# Tuning a minibinder against an MBL fold metallo-hydrolase

The target is an MBL fold metallo-hydrolase.

Target sequence: MTRELAPGVWLLDVGLIPPLATNAFLLDGREAPDDGSDGPVTLVDTGLWYNRPTLLGELADAGYEATDVDRVCMTHYDLDHVTGLGRLVDAGFEGPVHMGRRDVELVRGEWDPPLLHHKGAFHRVARRLYDFDGVDLRPVDHGDRFAGLTAFHTPGHNHGHTVFVHEGLSVACLGDLVWEQDGRLTPPFWLDSYEMRAIHESIRRFDREAPEFEVAAVAHGTPFVSGGRGAVRGLVDAL

Starting binder sequence: SEEADLRFLLGQMAVIIRASRDPEIFKLARNFLVVARKAVADRPESKPSEVRAIEASIRFNDREYEKKFPGRR

Predicted complex (target, then binder):
Amino acid sequence: MTRELAPGVWLLDVGLIPPLATNAFLLDGREAPDDGSDGPVTLVDTGLWYNRPTLLGELADAGYEATDVDRVCMTHYDLDHVTGLGRLVDAGFEGPVHMGRRDVELVRGEWDPPLLHHKGAFHRVARRLYDFDGVDLRPVDHGDRFAGLTAFHTPGHNHGHTVFVHEGLSVACLGDLVWEQDGRLTPPFWLDSYEMRAIHESIRRFDREAPEFEVAAVAHGTPFVSGGRGAVRGLVDAL
Amino acid sequence: SEEADLRFLLGQMAVIIRASRDPEIFKLARNFLVVARKAVADRPESKPSEVRAIEASIRFNDREYEKKFPGRR
């Protein structure tokens, strides 16, 4: 169910049948007032390897092919966000893939999450099943700027969870820092997260540091097409 | 609500399980569900119905595995 939320900001419904939808977002920086010349098309997250609708189908409905995508940004390493990348690569995507440093280190085996933590146990097995083999995987740190994006390190759901904000397009791709439920932002579910206290701290930090933006591009739920910055502030006030 | 959030998570797992033809995905899913069952059961504020929902998901995983890989136990 591809939808243009704002000029150059596309919702790709690459999850499962509603209400189980997972959202990815195509950002076309050519629609920003100060268009960057170096690869303006960014895909944020890729959904699950077995998507319906398919990632390529949703891209095509927006008018894009895999070869039009200059880079991928992953908000975090969970299978419903990263495993659709294989389809994109098979269809001709050759650009870099950016992901928060701690999640890059996780997938590369450079640190091990707690085996007795439910998400840690999952990640220890999942990284043997999907590891970005053959991909130009690049770590991202807090405050990094590229392609019109600013990265915000927002740990708690995952240790390397990252929000990407495109100021020119007025959109924040929030990943699983928050979910949307019934017209409001909420923290994500505790069982699907490493540490809820860290998530709350990350939401507050993001609220302090983030620029203005209209679109709140959530991975789960209905994106805000306007007033997204205020919705984050509203969540902070409710925490 | 926590019940709605749990239903969402278990629904995602169910679709992954139903779609998968990889026996390792079933083992991964089962391990996650078993650890999740313990985490939920250990919380004083959790409801017995939440533990039962996870247990039903484990049984679904086991039935799909047996259906897709009969005799492999």

All structures and outcomes here are computed predictions, not measurements, and real binding may differ.

## Helix 1 and the loop after helix 2

Q: Would Ser1His/Gln12Tyr/Arg43Ala in the binder tighten or loosen its grip on the target?

A: Loosen it, the model predicts. Binder Gln12 touches target Leu20 and hydrogen-bonds to Asp80, whereas Tyr12 bonds to the backbone of target Leu79 and Asp80 and meets Phe122. Binder His1 only grazes the target, and Ala43 still touches target Trp190. The starting design remains the parent sequence, the best so far, on which each round builds.

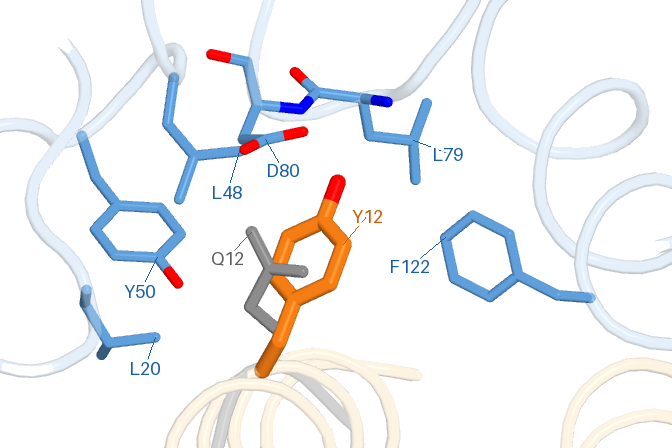
Gln12Tyr near target Leu79, Asp80 and Phe122, with the old binder overlaid on the new pose (old side chain gray, new orange, target residues blue). Dashes in these pictures mark polar contacts in a single prediction; the text goes by what most predictions agree on, which may be fewer bonds.

Q: Is Gln12Tyr alone likely to hurt the interaction?

A: No, predicted binding stays about the same, and the parent sequence stands. The ring lies against target Leu16, Leu20 and Asp80, and the hydrogen bond moves from Asp80 to Thr22. The previous loss therefore probably involves the other mutations or their combination.

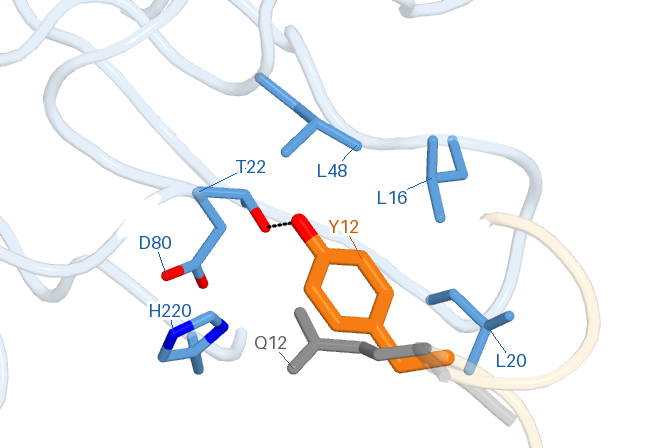
Gln12Tyr among target Leu16, Leu20, Thr22 and Asp80.

Q: If we swap in Ile16Leu, does the binder hold on any differently?

A: Yes, its predicted hold weakens, so Ile16 stays. The side chain leaves target Leu48 for Trp49 and Tyr50, with a backbone hydrogen bond to Tyr50. These contacts do not explain the loss, though branching may matter.

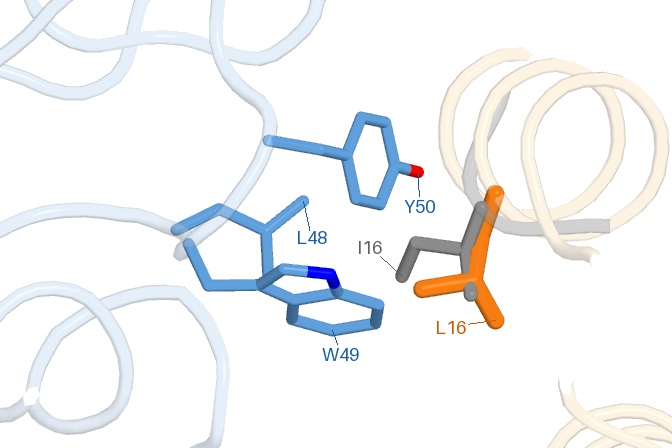
Ile16Leu beside target Leu48, Trp49 and Tyr50.

Q: Would Arg43His tighten or loosen the grip?

A: Tighten it greatly, by prediction, and His43 joins the parent sequence. Both residues rest on target Trp190, but contacts shift elsewhere. Binder Leu9 gains target Phe122, and binder Met13 and Ile16 gain target Val125, while binder Phe8 and Ala19 lose target Trp179 and Tyr50, respectively. A mid-sized polar residue here may let helix 1 settle against the target's hydrophobic helix face.

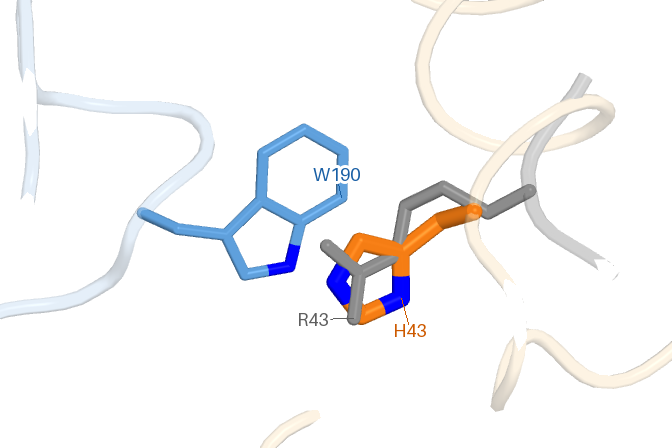
Arg43His next to target Trp190.

## The contact faces of both helices

Q: Is Asp5Val/Leu6Trp/Val40Trp likely to hurt the interaction?

A: Yes, the predicted damage is large, and the set is dropped. In the parent sequence, these positions cover target Trp179, Phe189, Trp190 and Leu191. Two added tryptophans may crowd that surface, but the model cannot place this variant reliably, so its contacts are unknown.

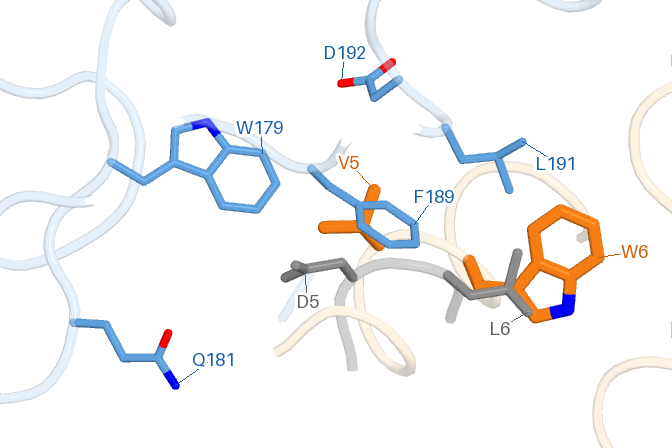
Asp5Val/Leu6Trp near target Trp179, Phe189 and Leu191.

Q: With Ile16Pro/Asp22Tyr/Phe32His, does the binder hold on any differently?

A: Yes, it is expected to hold far less well and is discarded. No trustworthy bound structure emerges. Proline may disrupt helix 1, tyrosine cannot keep binder Asp22's salt bridge to target Arg128, and histidine may fit target His118, Ala121 and Phe122 less well than phenylalanine. Any of these could contribute.

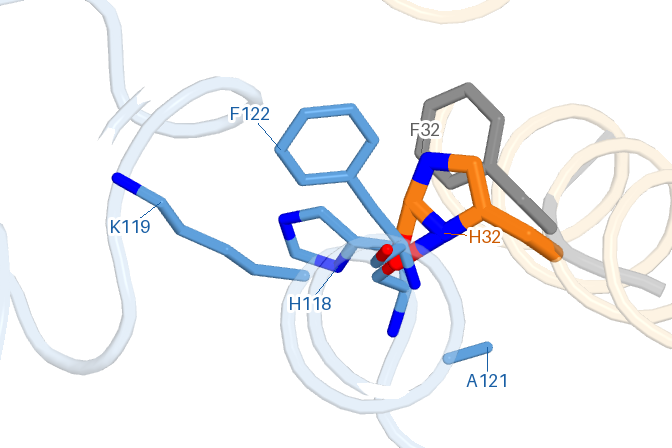
Phe32His near target His118, Ala121 and Phe122.

Q: Would Phe8Arg tighten or loosen the grip?

A: Tighten it, according to the model, and Arg8 is carried forward. Binder Phe8 leans on target Leu20 and His220, whereas arginine forms a salt bridge with target Asp80. Reaching that acidic group with a long, positive side chain plausibly outweighs the lost ring contacts.

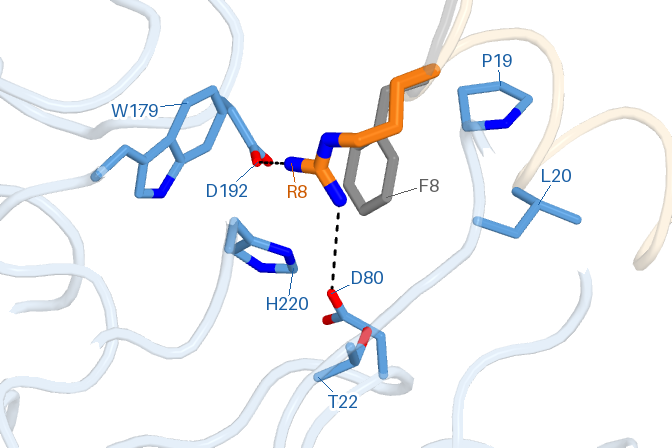
Phe8Arg with target Leu20, Asp80 and His220.

## The aromatic patch and the target's helix

Q: Is Asp5Pro/Ile16Val/Asn31Val likely to hurt the interaction?

A: No, modelled binding is about unchanged, and the set is not kept. Binder Pro5 still meets target Trp179 and Phe189, while Val16 only skims target Leu129 and its surroundings. Binder Val31 replaces a hydrogen bond to target Leu115's backbone with nonpolar contact. New contacts from binder Gln12 to target Asp80 and binder Val15 to target Trp49 may compensate.

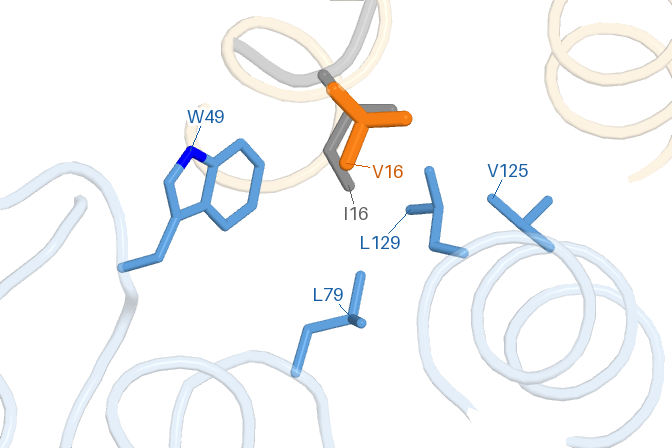
Ile16Val among target Trp49, Leu79, Val125 and Leu129.

Q: If we swap in Asp5His, does the hold change?

A: Not really; the prediction is much as before, and Asp5 stays. Histidine sits against the same target rings, Trp179 and Phe189, suggesting that this position does not need a negative charge.

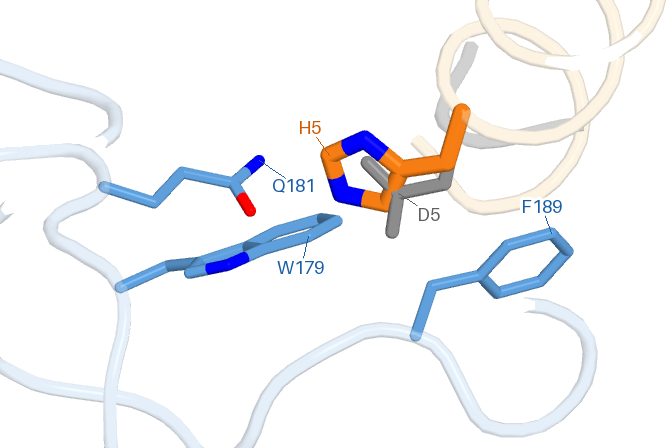
Asp5His beside target Trp179, Gln181 and Phe189.

Q: Would Asp5Leu/Glu24Gln/Asn31Trp tighten or loosen the grip?

A: Loosen it sharply, the model predicts, so none is kept. Binder Leu5 retains target Trp179 and Phe189, but Gln24 lets go of target Arg128, perhaps for lack of charge. Binder Trp31 touches target Leu115 without the hydrogen bond, and binder Leu9 and Met13 lose target Phe122 and Val125. No single mutation can be blamed.

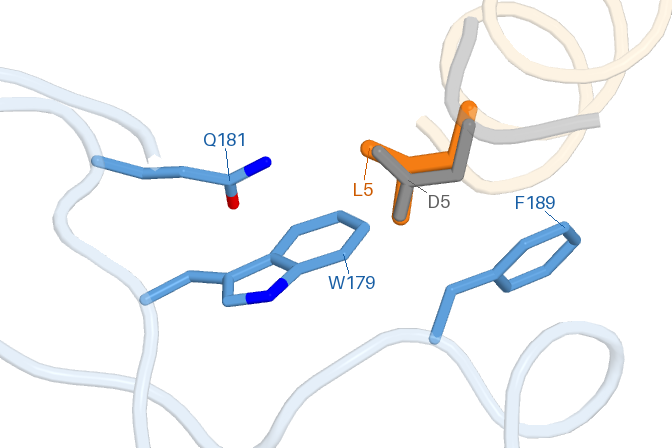
Asp5Leu beside target Trp179, Gln181 and Phe189.

Q: Is His43Asn likely to hurt the interaction?

A: No, predicted binding is similar, and His43 remains. Asparagine keeps the contact with target Trp190, which also gains a hydrogen bond from binder Glu2. A ring at position 43 therefore seems unnecessary.

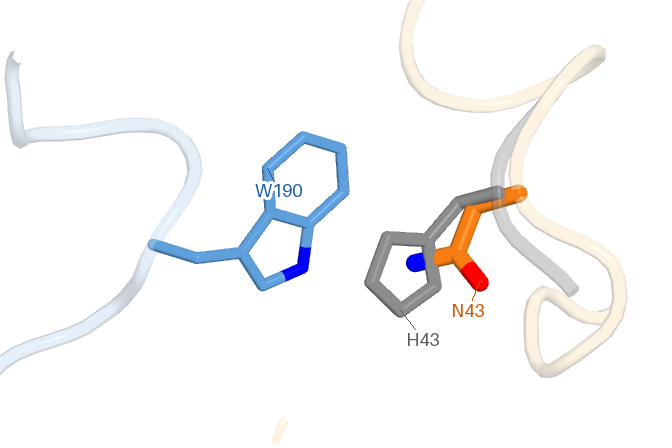
His43Asn next to target Trp190.

Q: With Asp5Tyr/Leu28Glu/Ala36Leu, does the binder hold on any differently?

A: Yes, its computed hold is weaker, and the parent sequence stands. Binder Tyr5 adds a hydrogen bond to target Asp192, but Glu28 keeps only Val125 of leucine's target partners Arg124, Val125 and Arg128. Binder Leu36, though larger than alanine, merely brushes target Leu191. Lost nonpolar contact may outweigh the new bond.

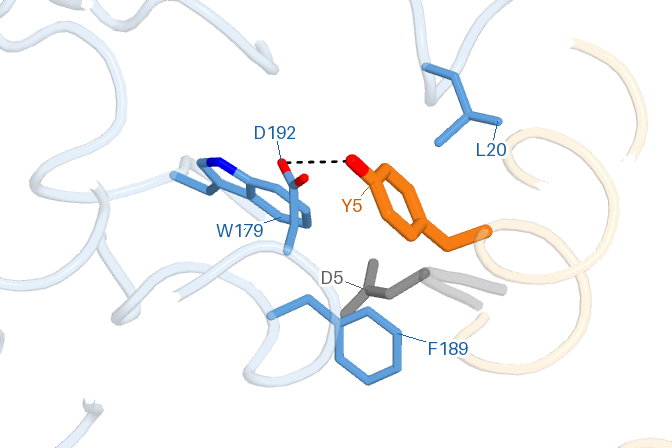
Asp5Tyr with target Trp179, Phe189 and Asp192.

## The target's Leu115 and Trp49 loops

Q: Would Asn31Gly tighten or loosen the grip?

A: Loosen it greatly, by prediction, so Asn31 stays. Glycine loses the hydrogen bond to target Leu115's backbone, makes no lasting contact and may destabilize helix 2. Binder Leu9, Met13 and Val15 also part from target Phe122, Val125 and Tyr50, respectively.

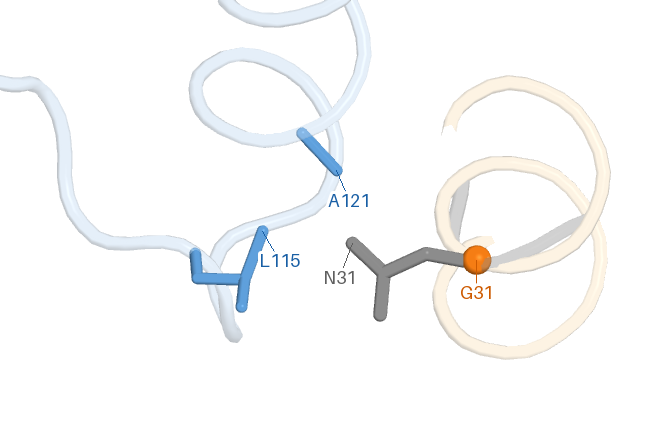
Asn31Gly near target Leu115 and Ala121.

Q: Is Asn31Tyr likely to hurt the interaction?

A: Yes, it is expected to hurt and is not adopted. Tyrosine lies against target Leu115 without the backbone bond, and binder Met13 again loses target Val125. Since valine lacks that bond in an earlier neutral combination, the accompanying shift in packing may matter too.

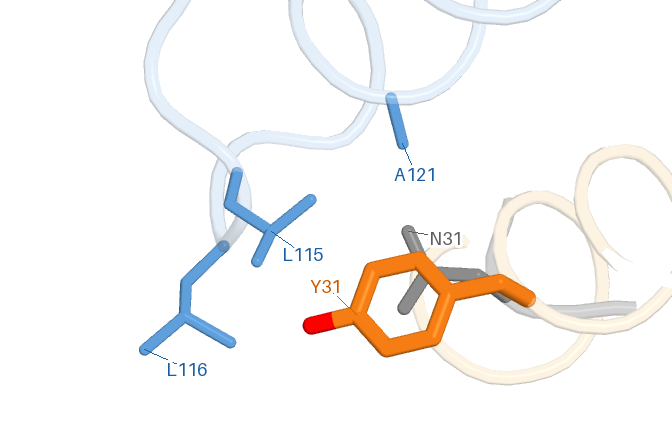
Asn31Tyr near target Leu115, Leu116 and Ala121.

Q: If we swap in Leu28Gln/Ala29Met/Asn31Leu, does the hold change?

A: Yes, the modelled hold weakens, and the set is dropped. Binder Gln28 loses target Arg124 and Arg128, while Met29, like alanine, scarcely reaches target Val125. Binder Leu31 trades the bond to target Leu115 for nonpolar contact, and binder Leu9 and Met13 lose target Phe122 and Val125. The mutations' separate effects are unresolved.

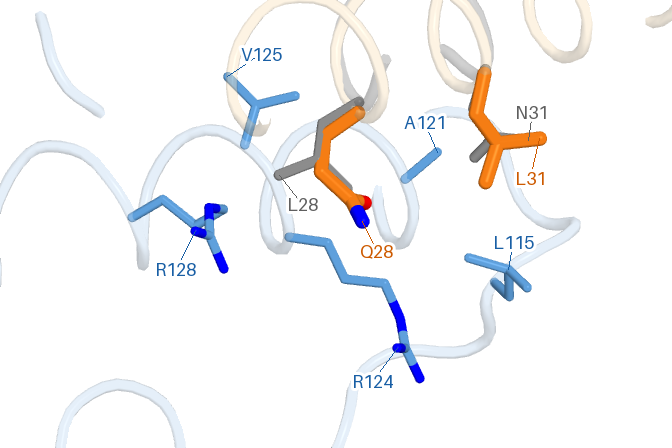
Leu28Gln/Asn31Leu with target Leu115, Arg124, Val125 and Arg128.

Q: Would Ile16Val/Ala19Val/Ala36Ser tighten or loosen the grip?

A: Tighten it, the model predicts, and all three are kept. Binder Val19 reaches target Trp49, where alanine has no consistent contact. Binder Val16 and Ser36 retain target Leu129 and Leu191, respectively. Elsewhere, binder Gln12 gains target Asp80 and binder Phe32 loses target His118. The added hydrophobic contact is a plausible cause, but no round isolates it.

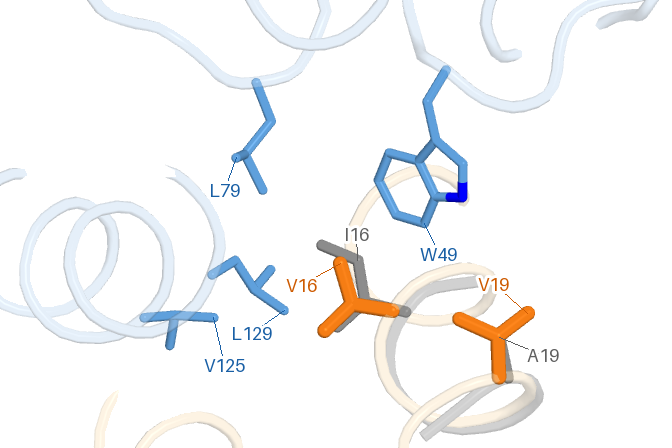
Ile16Val/Ala19Val among target Trp49, Leu79, Val125 and Leu129.

## The whole interface

The best design carries Phe8Arg/Ile16Val/Ala19Val/Ala36Ser/Arg43His and is predicted to bind far better than the start.

Final sequence: SEEADLRRLLGQMAVVIRVSRDPEIFKLARNFLVVSRKAVADHPESKPSEVRAIEASIRFNDREYEKKFPGRR

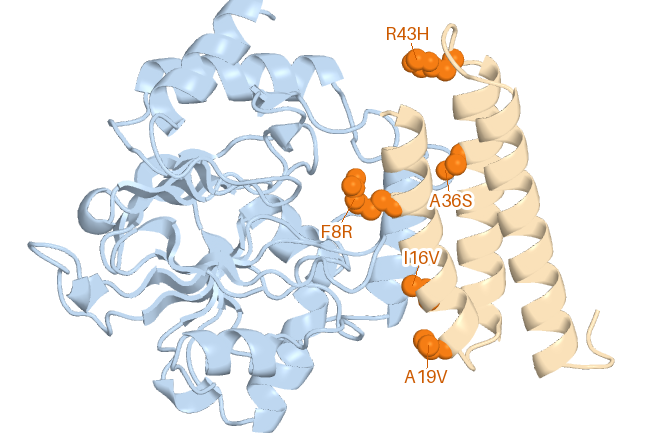
The final complex, with the target pale blue, the binder pale orange and side chains that differ from the start as orange spheres.

The predictions favor a hydrophobic binder face, with Leu9, Met13, Val16, Leu28 and Phe32 covering the target helix around Phe122, Val125 and Leu129. Beta-branched isoleucine or valine appears to suit position 16, and valine at 19 may help by reaching target Trp49.

Around that face, they favor histidine or asparagine at 43 against target Trp190, and asparagine at 31 for target Leu115's backbone. Arginine is preferred to phenylalanine at 8, although in the final complex it rests on target His220 without the earlier salt bridge. Acidic binder residues 22 and 24 engage target Arg128, while position 5 tolerates some variety.

The predictions disfavor leucine at 16 and glycine or tyrosine at 31. From combined mutations only, they also caution against polar residues at 28, proline at 16, and tryptophan at 6, 31 or 40.